Recognition of a MerR family transcriptional regulator by a nanobody

A histidine, flanked in sequence by a phenylalanine and a tyrosine, lay on one helix of the site examined here. The target was a MerR family transcriptional regulator from Bacillota, possibly a single domain of it, and the binder was a nanobody. All structures and binding outcomes came from computational prediction, and none was measured in an experiment.

Target sequence: MENNVQTHLTSGQFAKVMGVSKDTLFHYDRLGILSPEFKAENGYRYYSINQIDVFKVISILKELEIPLKEIKEYLNKRSPHELIVLLEKEEAMLNSKIKQLQKMKSIISEKKRITQAATEIISTDIIIETDCQAKCDSSCVKDS

Starting nanobody: EVQLVESGGGLVQAGGSLRLSCVASGIIPSNAERAWYRQPPGNERDWVATIDGDDTFYADSVKGRFTVSRDNAKNTLYLQMNSLEPEDTATYYCWDLHHDIWGQGTLVTVSS

Folding the sequences together gives this model.
Amino acid sequence: MENNVQTHLTSGQFAKVMGVSKDTLFHYDRLGILSPEFKAENGYRYYSINQIDVFKVISILKELEIPLKEIKEYLNKRSPHELIVLLEKEEAMLNSKIKQLQKMKSIISEKKRITQAATEIISTDIIIETDCQAKCDSSCVKDS
Amino acid sequence: EVQLVESGGGLVQAGGSLRLSCVASGIIPSNAERAWYRQPPGNERDWVATIDGDDTFYADSVKGRFTVSRDNAKNTLYLQMNSLEPEDTATYYCWDLHHDIWGQGTLVTVSS
Repeated sequence: MENNVQTHLTSGQFAKVMGVSKDTLFHYDRLGILSPEFKAENGYRYYSINQIDVFKVISILKELEIPLKEIKEYLNKRSPHELIVLLEKEEAMLNSKIKQLQKMKSIISEKKRITQAATEIISTDIIIETDCQAKCDSSCVKDS
Repeated sequence: EVQLVESGGGLVQAGGSLRLSCVASGIIPSNAERAWYRQPPGNERDWVATIDGDDTFYADSVKGRFTVSRDNAKNTLYLQMNSLEPEDTATYYCWDLHHDIWGQGTLVTVSS
């Protein structure tokens, strides 16, 4: 019988789909963040296709360095309201980081502008000073 | 490139202590998750400890004896191992979860 509707992925298949190592999946299982739906008698761990979206959420929260305890608590409750609360926190954090990056960019731009202006002043002063020395060397010697 | 280099392994008598270090290079220091694993001779790799931000987690077999910590100024992960037992004999590896990079390992041998 060749009819297989695949609703589950082995750890290897799931890791490949998500672009991570099996070590990451085993680690998440050990810490209770994301566990295989069942373990077969052959020792293979199976994840459901429905866990793909859960893994994506975990990945986003981990990238923002949200603590494992908060991620775990959200996943245990899994309500639309609690998801909205977490997404609002994520959006606020991203907005704050955007503001910080914009401020940093402005500081760099201003420092570049000041440095460029100082370079022009120094070059002008050097040229004026050099011209004065050259004139003194040739026209300031009068006694003799 | 990203590299993790463990050090501090060696031979120690039961009841002794060792401090392992894992220096990261090519990675900006962060509070992202890092872990210690160990592989006893002839066995599979076992989880030892994890640090995630300020939170620490330990396998039951090492809880109370081992302490994981990090120094972001040195981009270094530490494992302080106290009250060592012969069953702690293993090659110890550090793992950076975000980059999915393992170190080369450092051998710890605990003699009775």

Residues were numbered sequentially along each chain, without an antibody numbering scheme. Each candidate was made from the running best and compared with it. The starting nanobody, which could not be placed on the target with confidence, was the first running best.

1. L97M was likely a setback for binding. It replaced a branched leucine in the binder's CDR3 with the more flexible methionine. Neither version had a reliable pose, so no contact could explain the difference, and the starting sequence was kept.

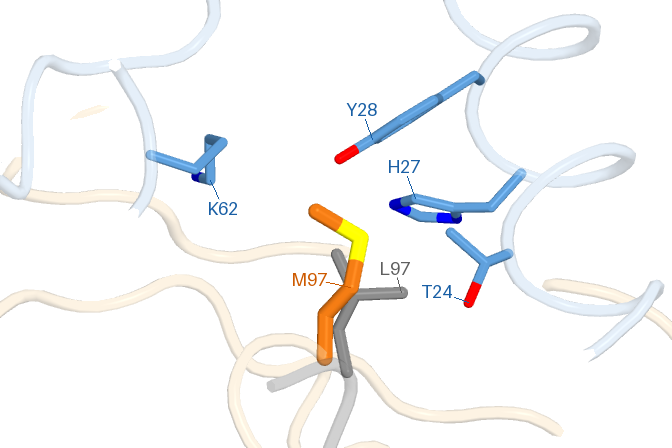
L97M near the target's T24, H27, Y28 and K62, with the old side chain in gray, the new one in orange and target residues in blue. Only one of the repeated predictions is pictured each time, with dashes for its possible hydrogen bonds; some don't hold up in repeat predictions, and the text doesn't count them.

2. In the F57M+L97M+D100N variant, predicted recognition of the target was improved over the running best. A defined pose emerged, with the binder's M57 in CDR2 lying against the target's L31 and K69. In CDR3, M97 met the target's Y28 and L68, and N100 formed a hydrogen bond to the target's S21. Since L97M alone had not helped, the gain presumably needed at least one of the other mutations. All three were carried forward.

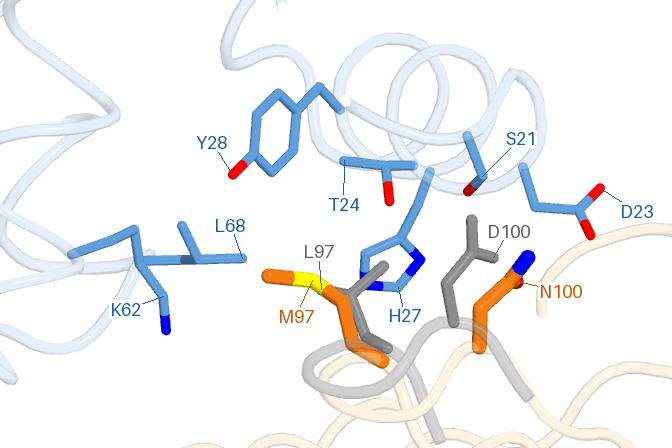
L97M and D100N beside target residues including S21, Y28 and L68.

3. The D55S+W95R+N100K variant was expected to bind far more weakly than the running best. The binder's D55 in CDR2 had rested on the target's K69, close to the like charge of E70. In CDR3, W95 had covered the target's D23, T24 and H27, while N100 bonded to S21. The candidate could no longer be placed reliably and was discarded. Losing the broad tryptophan ring was a plausible cause, but its share could not be isolated.

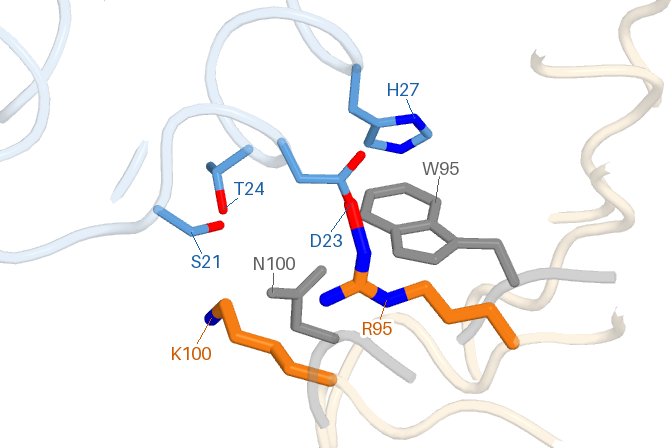
W95R and N100K with the target's S21, D23, T24 and H27.

4. It seemed that M97Y left predicted affinity much lower. The binder's methionine had fitted against the target's Y28 and L68, whereas the tyrosine gave no dependable pose. A rigid aromatic ring was probably too bulky for a space that a flexible chain could adapt to. M97 stayed.

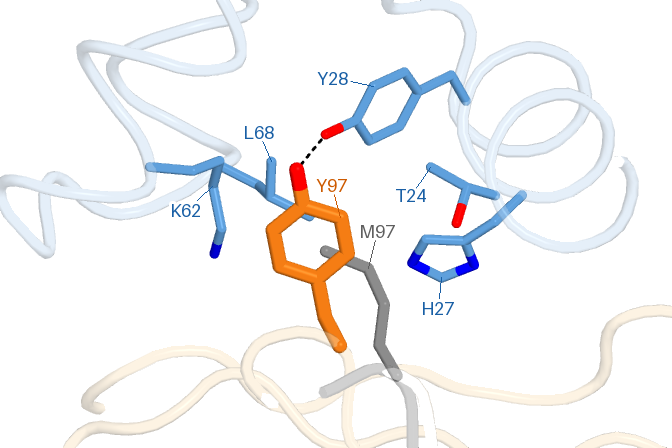
M97Y among the target's T24, H27, Y28, K62 and L68.

5. The predicted effect of G53R was improved engagement of the target. Glycine at this CDR2 position had made no lasting contact. Arginine reached a target loop, forming a hydrogen bond to the backbone of E65 and lying against P67. A long side chain ending in hydrogen bond donors seemed well suited to a loop offering both a proline ring and a backbone carbonyl. This candidate became the running best.

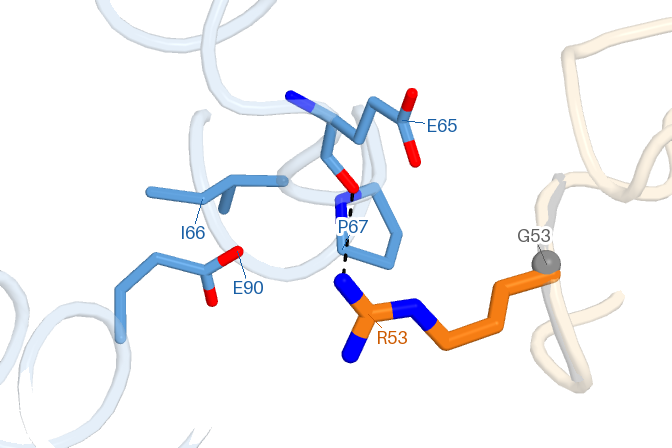
G53R with the target's E65, I66, P67 and E90.

6. D54G was likely a wash for binding. Neither residue at this CDR2 position engaged the target steadily. Nearby, the binder's D52 lost its salt bridge to the target's K62, while the binder's R53 and M97 gained contact with the target's E65 and Y28, respectively. These changes may have offset one another, and the mutation was not kept.

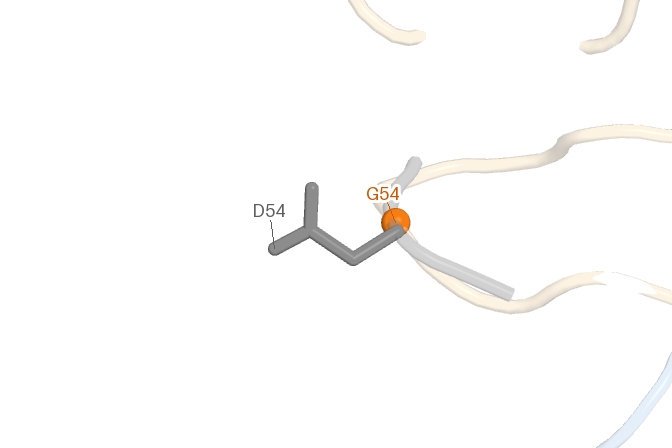
D54G, with no target residue near enough to be drawn.

7. In the M57W variant, modelled recognition was far poorer than in the running best. The binder's methionine had touched both L31 and K69 of the target, but tryptophan held only L31. The binder's D52 also lost its salt bridge to the target's K62, and D55 drew away from the target's P67 and E70. Renewed contact between the binder's M97 and the target's Y28 did not compensate. The large ring may have pushed CDR2 away from the target, and M57 was retained.

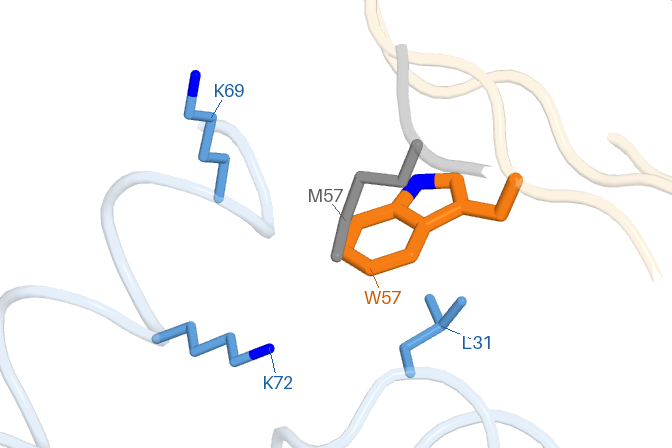
M57W beside the target's L31, K69 and K72.

8. The D52I+T56G+M97L variant was predicted to bind much more weakly than the running best. The binder's D52 in CDR2 had paired with the target's K62, rested on P67 and accepted a hydrogen bond from the backbone of L68. Isoleucine, unable to make such polar bonds, merely touched L68. The binder's G56 lost the threonine's faint contact with the target's K69, and L97 met the target's T24 in place of K62 and L68. A new salt bridge from the binder's R53 to the target's E65 did not rescue the candidate, which was dropped. The aspartate looked the costliest loss, though it was not tested alone.

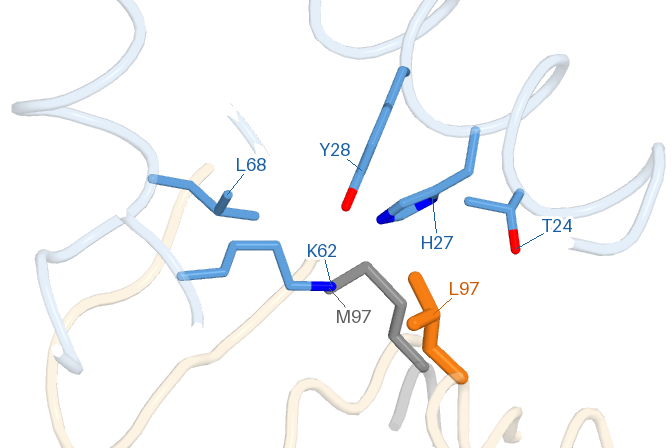
M97L among the target's T24, H27, Y28, K62 and L68.

9. E33M+R53I+W95L appeared to leave computed affinity far lower, and the pose shifted. In CDR1, the binder's E33 had hydrogen bonded to the target's H27 and touched L68, whereas methionine met Y28 and K62. The binder's I53 touched the target's E65 without arginine's backbone bond, and L95 kept only D23 of the target residues under the tryptophan. In the framework, Y37, D46 and W47 lost their holds on the target's H27, R30 and L31, respectively. New contacts formed elsewhere, including some from the binder's N31, but the set was rejected with no single mutation identifiable as the cause.

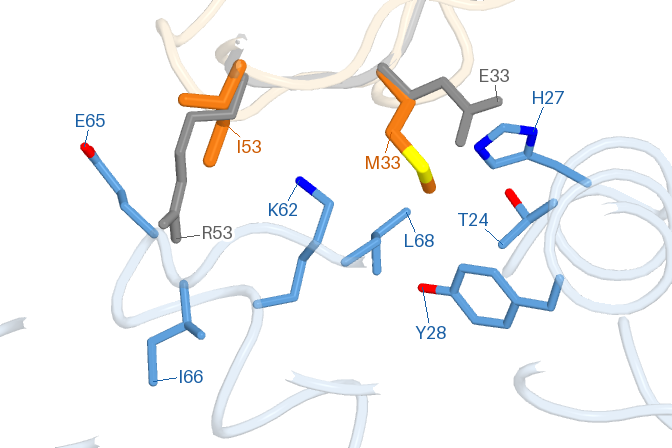
E33M and R53I near the target's H27, Y28, K62 and E65, with the old binder laid onto the new pose.

10. With D55E, predicted engagement was comparable to that of the running best. The binder's glutamate, like its aspartate, lay against the target's P67 and K69 and remained close to the negative charge of E70. The extra methylene seemingly neither added a contact nor relieved the repulsion, and D55 stayed.

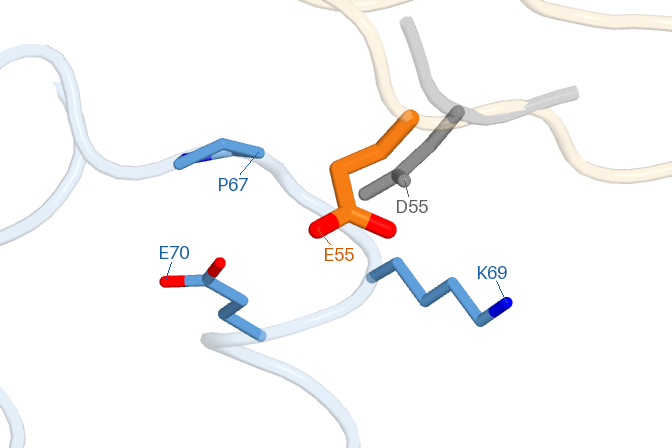
D55E with the target's P67, K69 and E70.

11. E33P was likely an improvement in binding. The binder's glutamate had touched the target's H27 and L68 and hydrogen bonded to the histidine. Proline gave up H27 and settled against K62 and L68. Its compact nonpolar ring may have suited the leucine and the hydrocarbon stem of the lysine, and it may also have stiffened CDR1. The hydrogen bond was evidently dispensable, and P33 joined the running best.

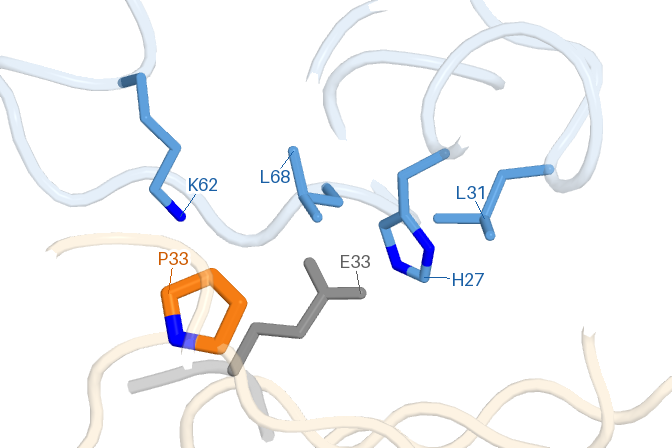
E33P among the target's H27, L31, K62 and L68.

12. In the W95Q variant, predicted recognition was far poorer than in the running best. The binder's glutamine formed a hydrogen bond to the target's D23 but did not reproduce the tryptophan's spread across D23, T24 and H27. The pose shifted, bringing the binder's M97 onto H27, while its P33 left the target's L68 and its Y37 left F26 and H27. This single mutation suggested that the broad ring seated the nanobody on the helix, in keeping with the candidates bearing arginine or leucine there. W95 was retained.

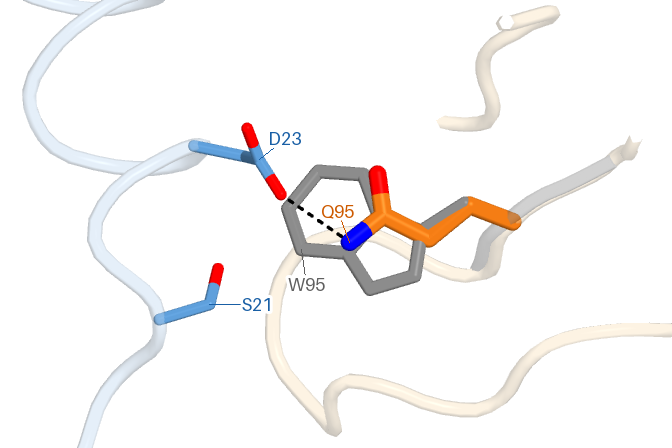
W95Q near the target's S21 and D23, with the old binder laid onto the new pose.

13. The D54G variant, now made with P33 present, was expected to bind on par with the running best. Position 54 of the binder again made no steady contact. The framework's W47 gained contact with the target's H27 to no evident benefit, and the mutation was set aside.

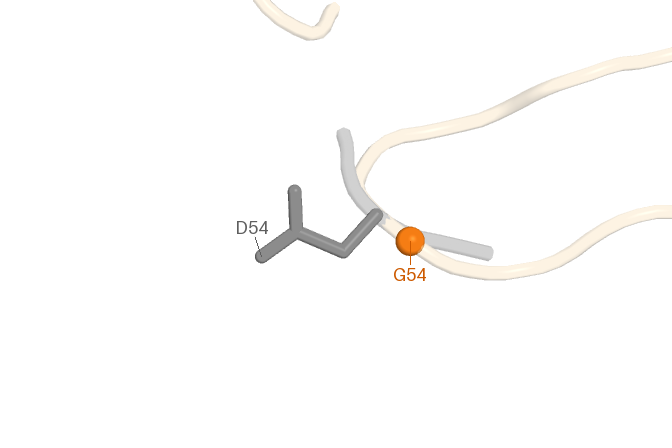
D54G, at a position with no target residue close enough to show.

14. H98N seemed to leave predicted affinity where it was. Neither side chain at this CDR3 position held the target, which probably explained the tolerance. The binder's D46 lay more closely against the target's R30, while P33 lost touch with the target's K62. The running best was unchanged.

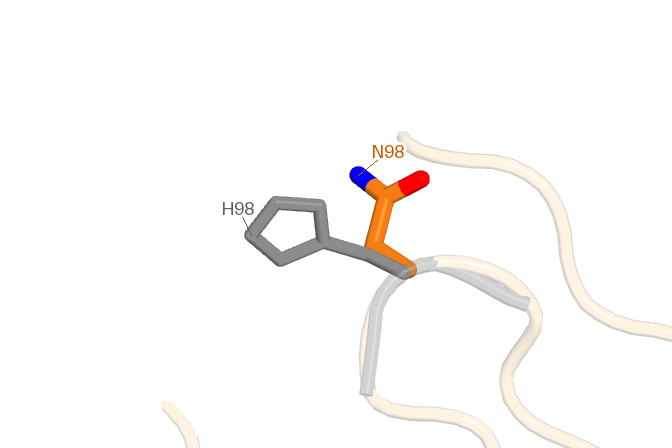
H98N, with no target residue within drawing range.

15. With R53K, modelled engagement was comparable to that of the running best. By this stage the binder's R53 bonded to the backbone of the target's E65, lay against P67 and M93, and formed a salt bridge with E90. Lysine preserved all of these and also rested on E65. Length and a positive tip therefore seemed to matter more than the guanidinium group itself. R53 was kept.

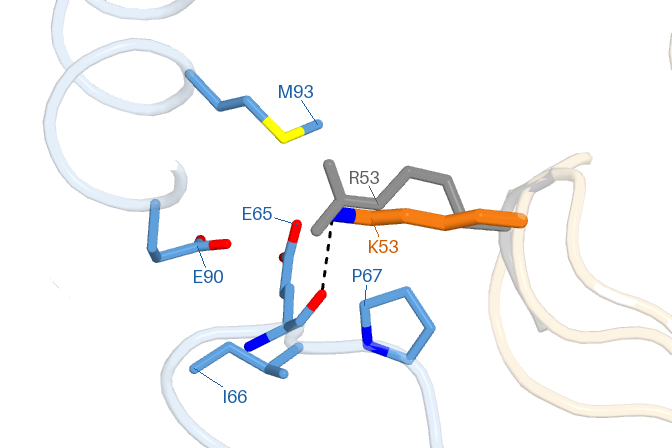
R53K with the target's E65, I66, P67, E90 and M93.

16. T50I+D52T+R53Y was likely a severe setback for binding. In CDR2, the binder's T50 had touched and hydrogen bonded to the target's H27, while D52 and R53 had paired with the target's K62 and E90 and bonded to its backbone. The mutations removed the hydroxyl at position 50 and both charges, and no trustworthy pose remained. The cost could not be divided among them, and none was adopted.

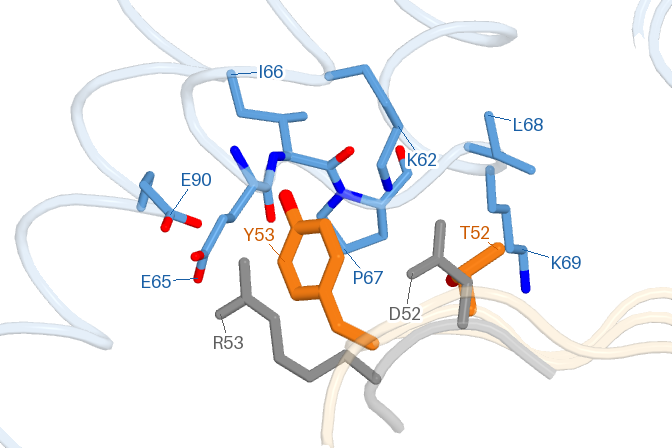
D52T and R53Y near the target's K62, E65, P67, L68 and E90, with the variant laid onto the earlier design's pose.

17. In the A35H+D52Y+R53M variant, predicted recognition was far poorer than in the running best. The binder's A35 in CDR1 had only grazed the target's H27, and a histidine may have crowded it. The charges at binder positions 52 and 53, partners of the target's K62 and E90, were again removed. The candidate could not be placed with confidence, leaving these explanations tentative, and it was discarded.

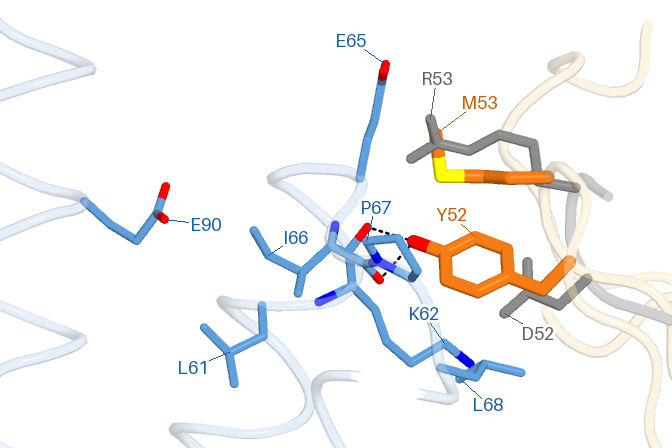
D52Y and R53M near the target's K62, E65, P67, L68 and E90.

18. The A32S variant was expected to bind about as well as the running best. Neither alanine nor serine at this CDR1 position made a persistent contact, so the added hydroxyl apparently found no partner on the target. The binder's M97 lost contact with the target's L68 without evident cost. The mutation was not carried forward.

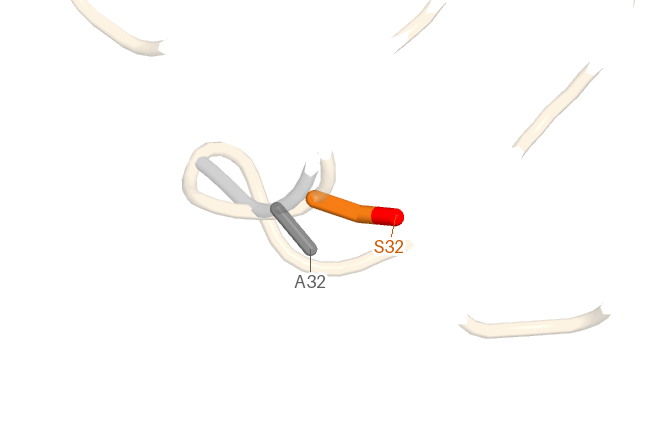
A32S, with no target residue near enough to appear.

The best design overall was candidate 11, carrying E33P+G53R+F57M+L97M+D100N. It was predicted to bind far better than the starting nanobody, although its interface was modelled with only moderate confidence.

Final nanobody: EVQLVESGGGLVQAGGSLRLSCVASGIIPSNAPRAWYRQPPGNERDWVATIDRDDTMYADSVKGRFTVSRDNAKNTLYLQMNSLEPEDTATYYCWDMHHNIWGQGTLVTVSS

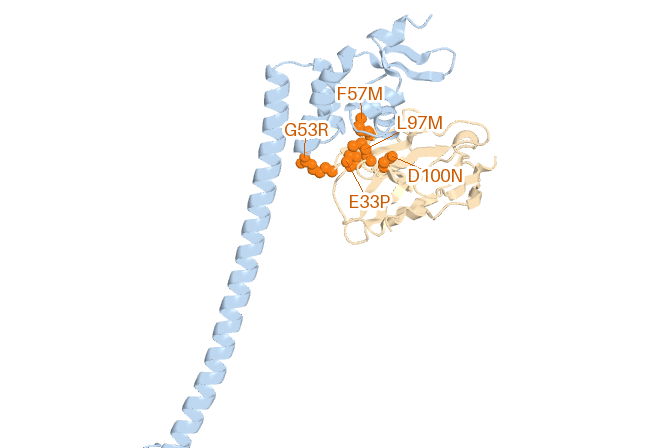
The whole final complex, with the target in pale blue, the binder in pale orange and side chains that differ from the start as orange spheres.

The predictions favored a binder that gripped two regions of this target. On the helix bearing H27, they favored a broad aromatic ring at binder position 95, covering the target's D23, T24 and H27. Around it, the binder's T50 and Y37 hydrogen bonded to H27, W102 bonded to the target's D23, D46 paired with R30, and W47 lay against R30 and L31. These supporting residues were never mutated singly.

In the region from the target's K62 to K69, the predictions favored a long, positively charged side chain at binder position 53, either arginine or lysine, reaching the backbone of the target's E65 and the charge of E90. They also appeared to favor aspartate at position 52, facing the target's K62 and the backbone of L68, though it was replaced only alongside other mutations. Nonpolar residues of modest size completed the fit: proline at 33 and methionine at 97 against the target's L68, and methionine at 57 against L31 and K69.

Binder positions 32, 54 and 98 tolerated the mutations tried, and 55 accepted either acidic residue. The contact from the binder's N100 to the target's S21 was absent from the final model, leaving its role uncertain. The predictions argued against bulky aromatic rings at 57 or 97, against replacing W95, and against sets of mutations that stripped the charge from 52 or 53.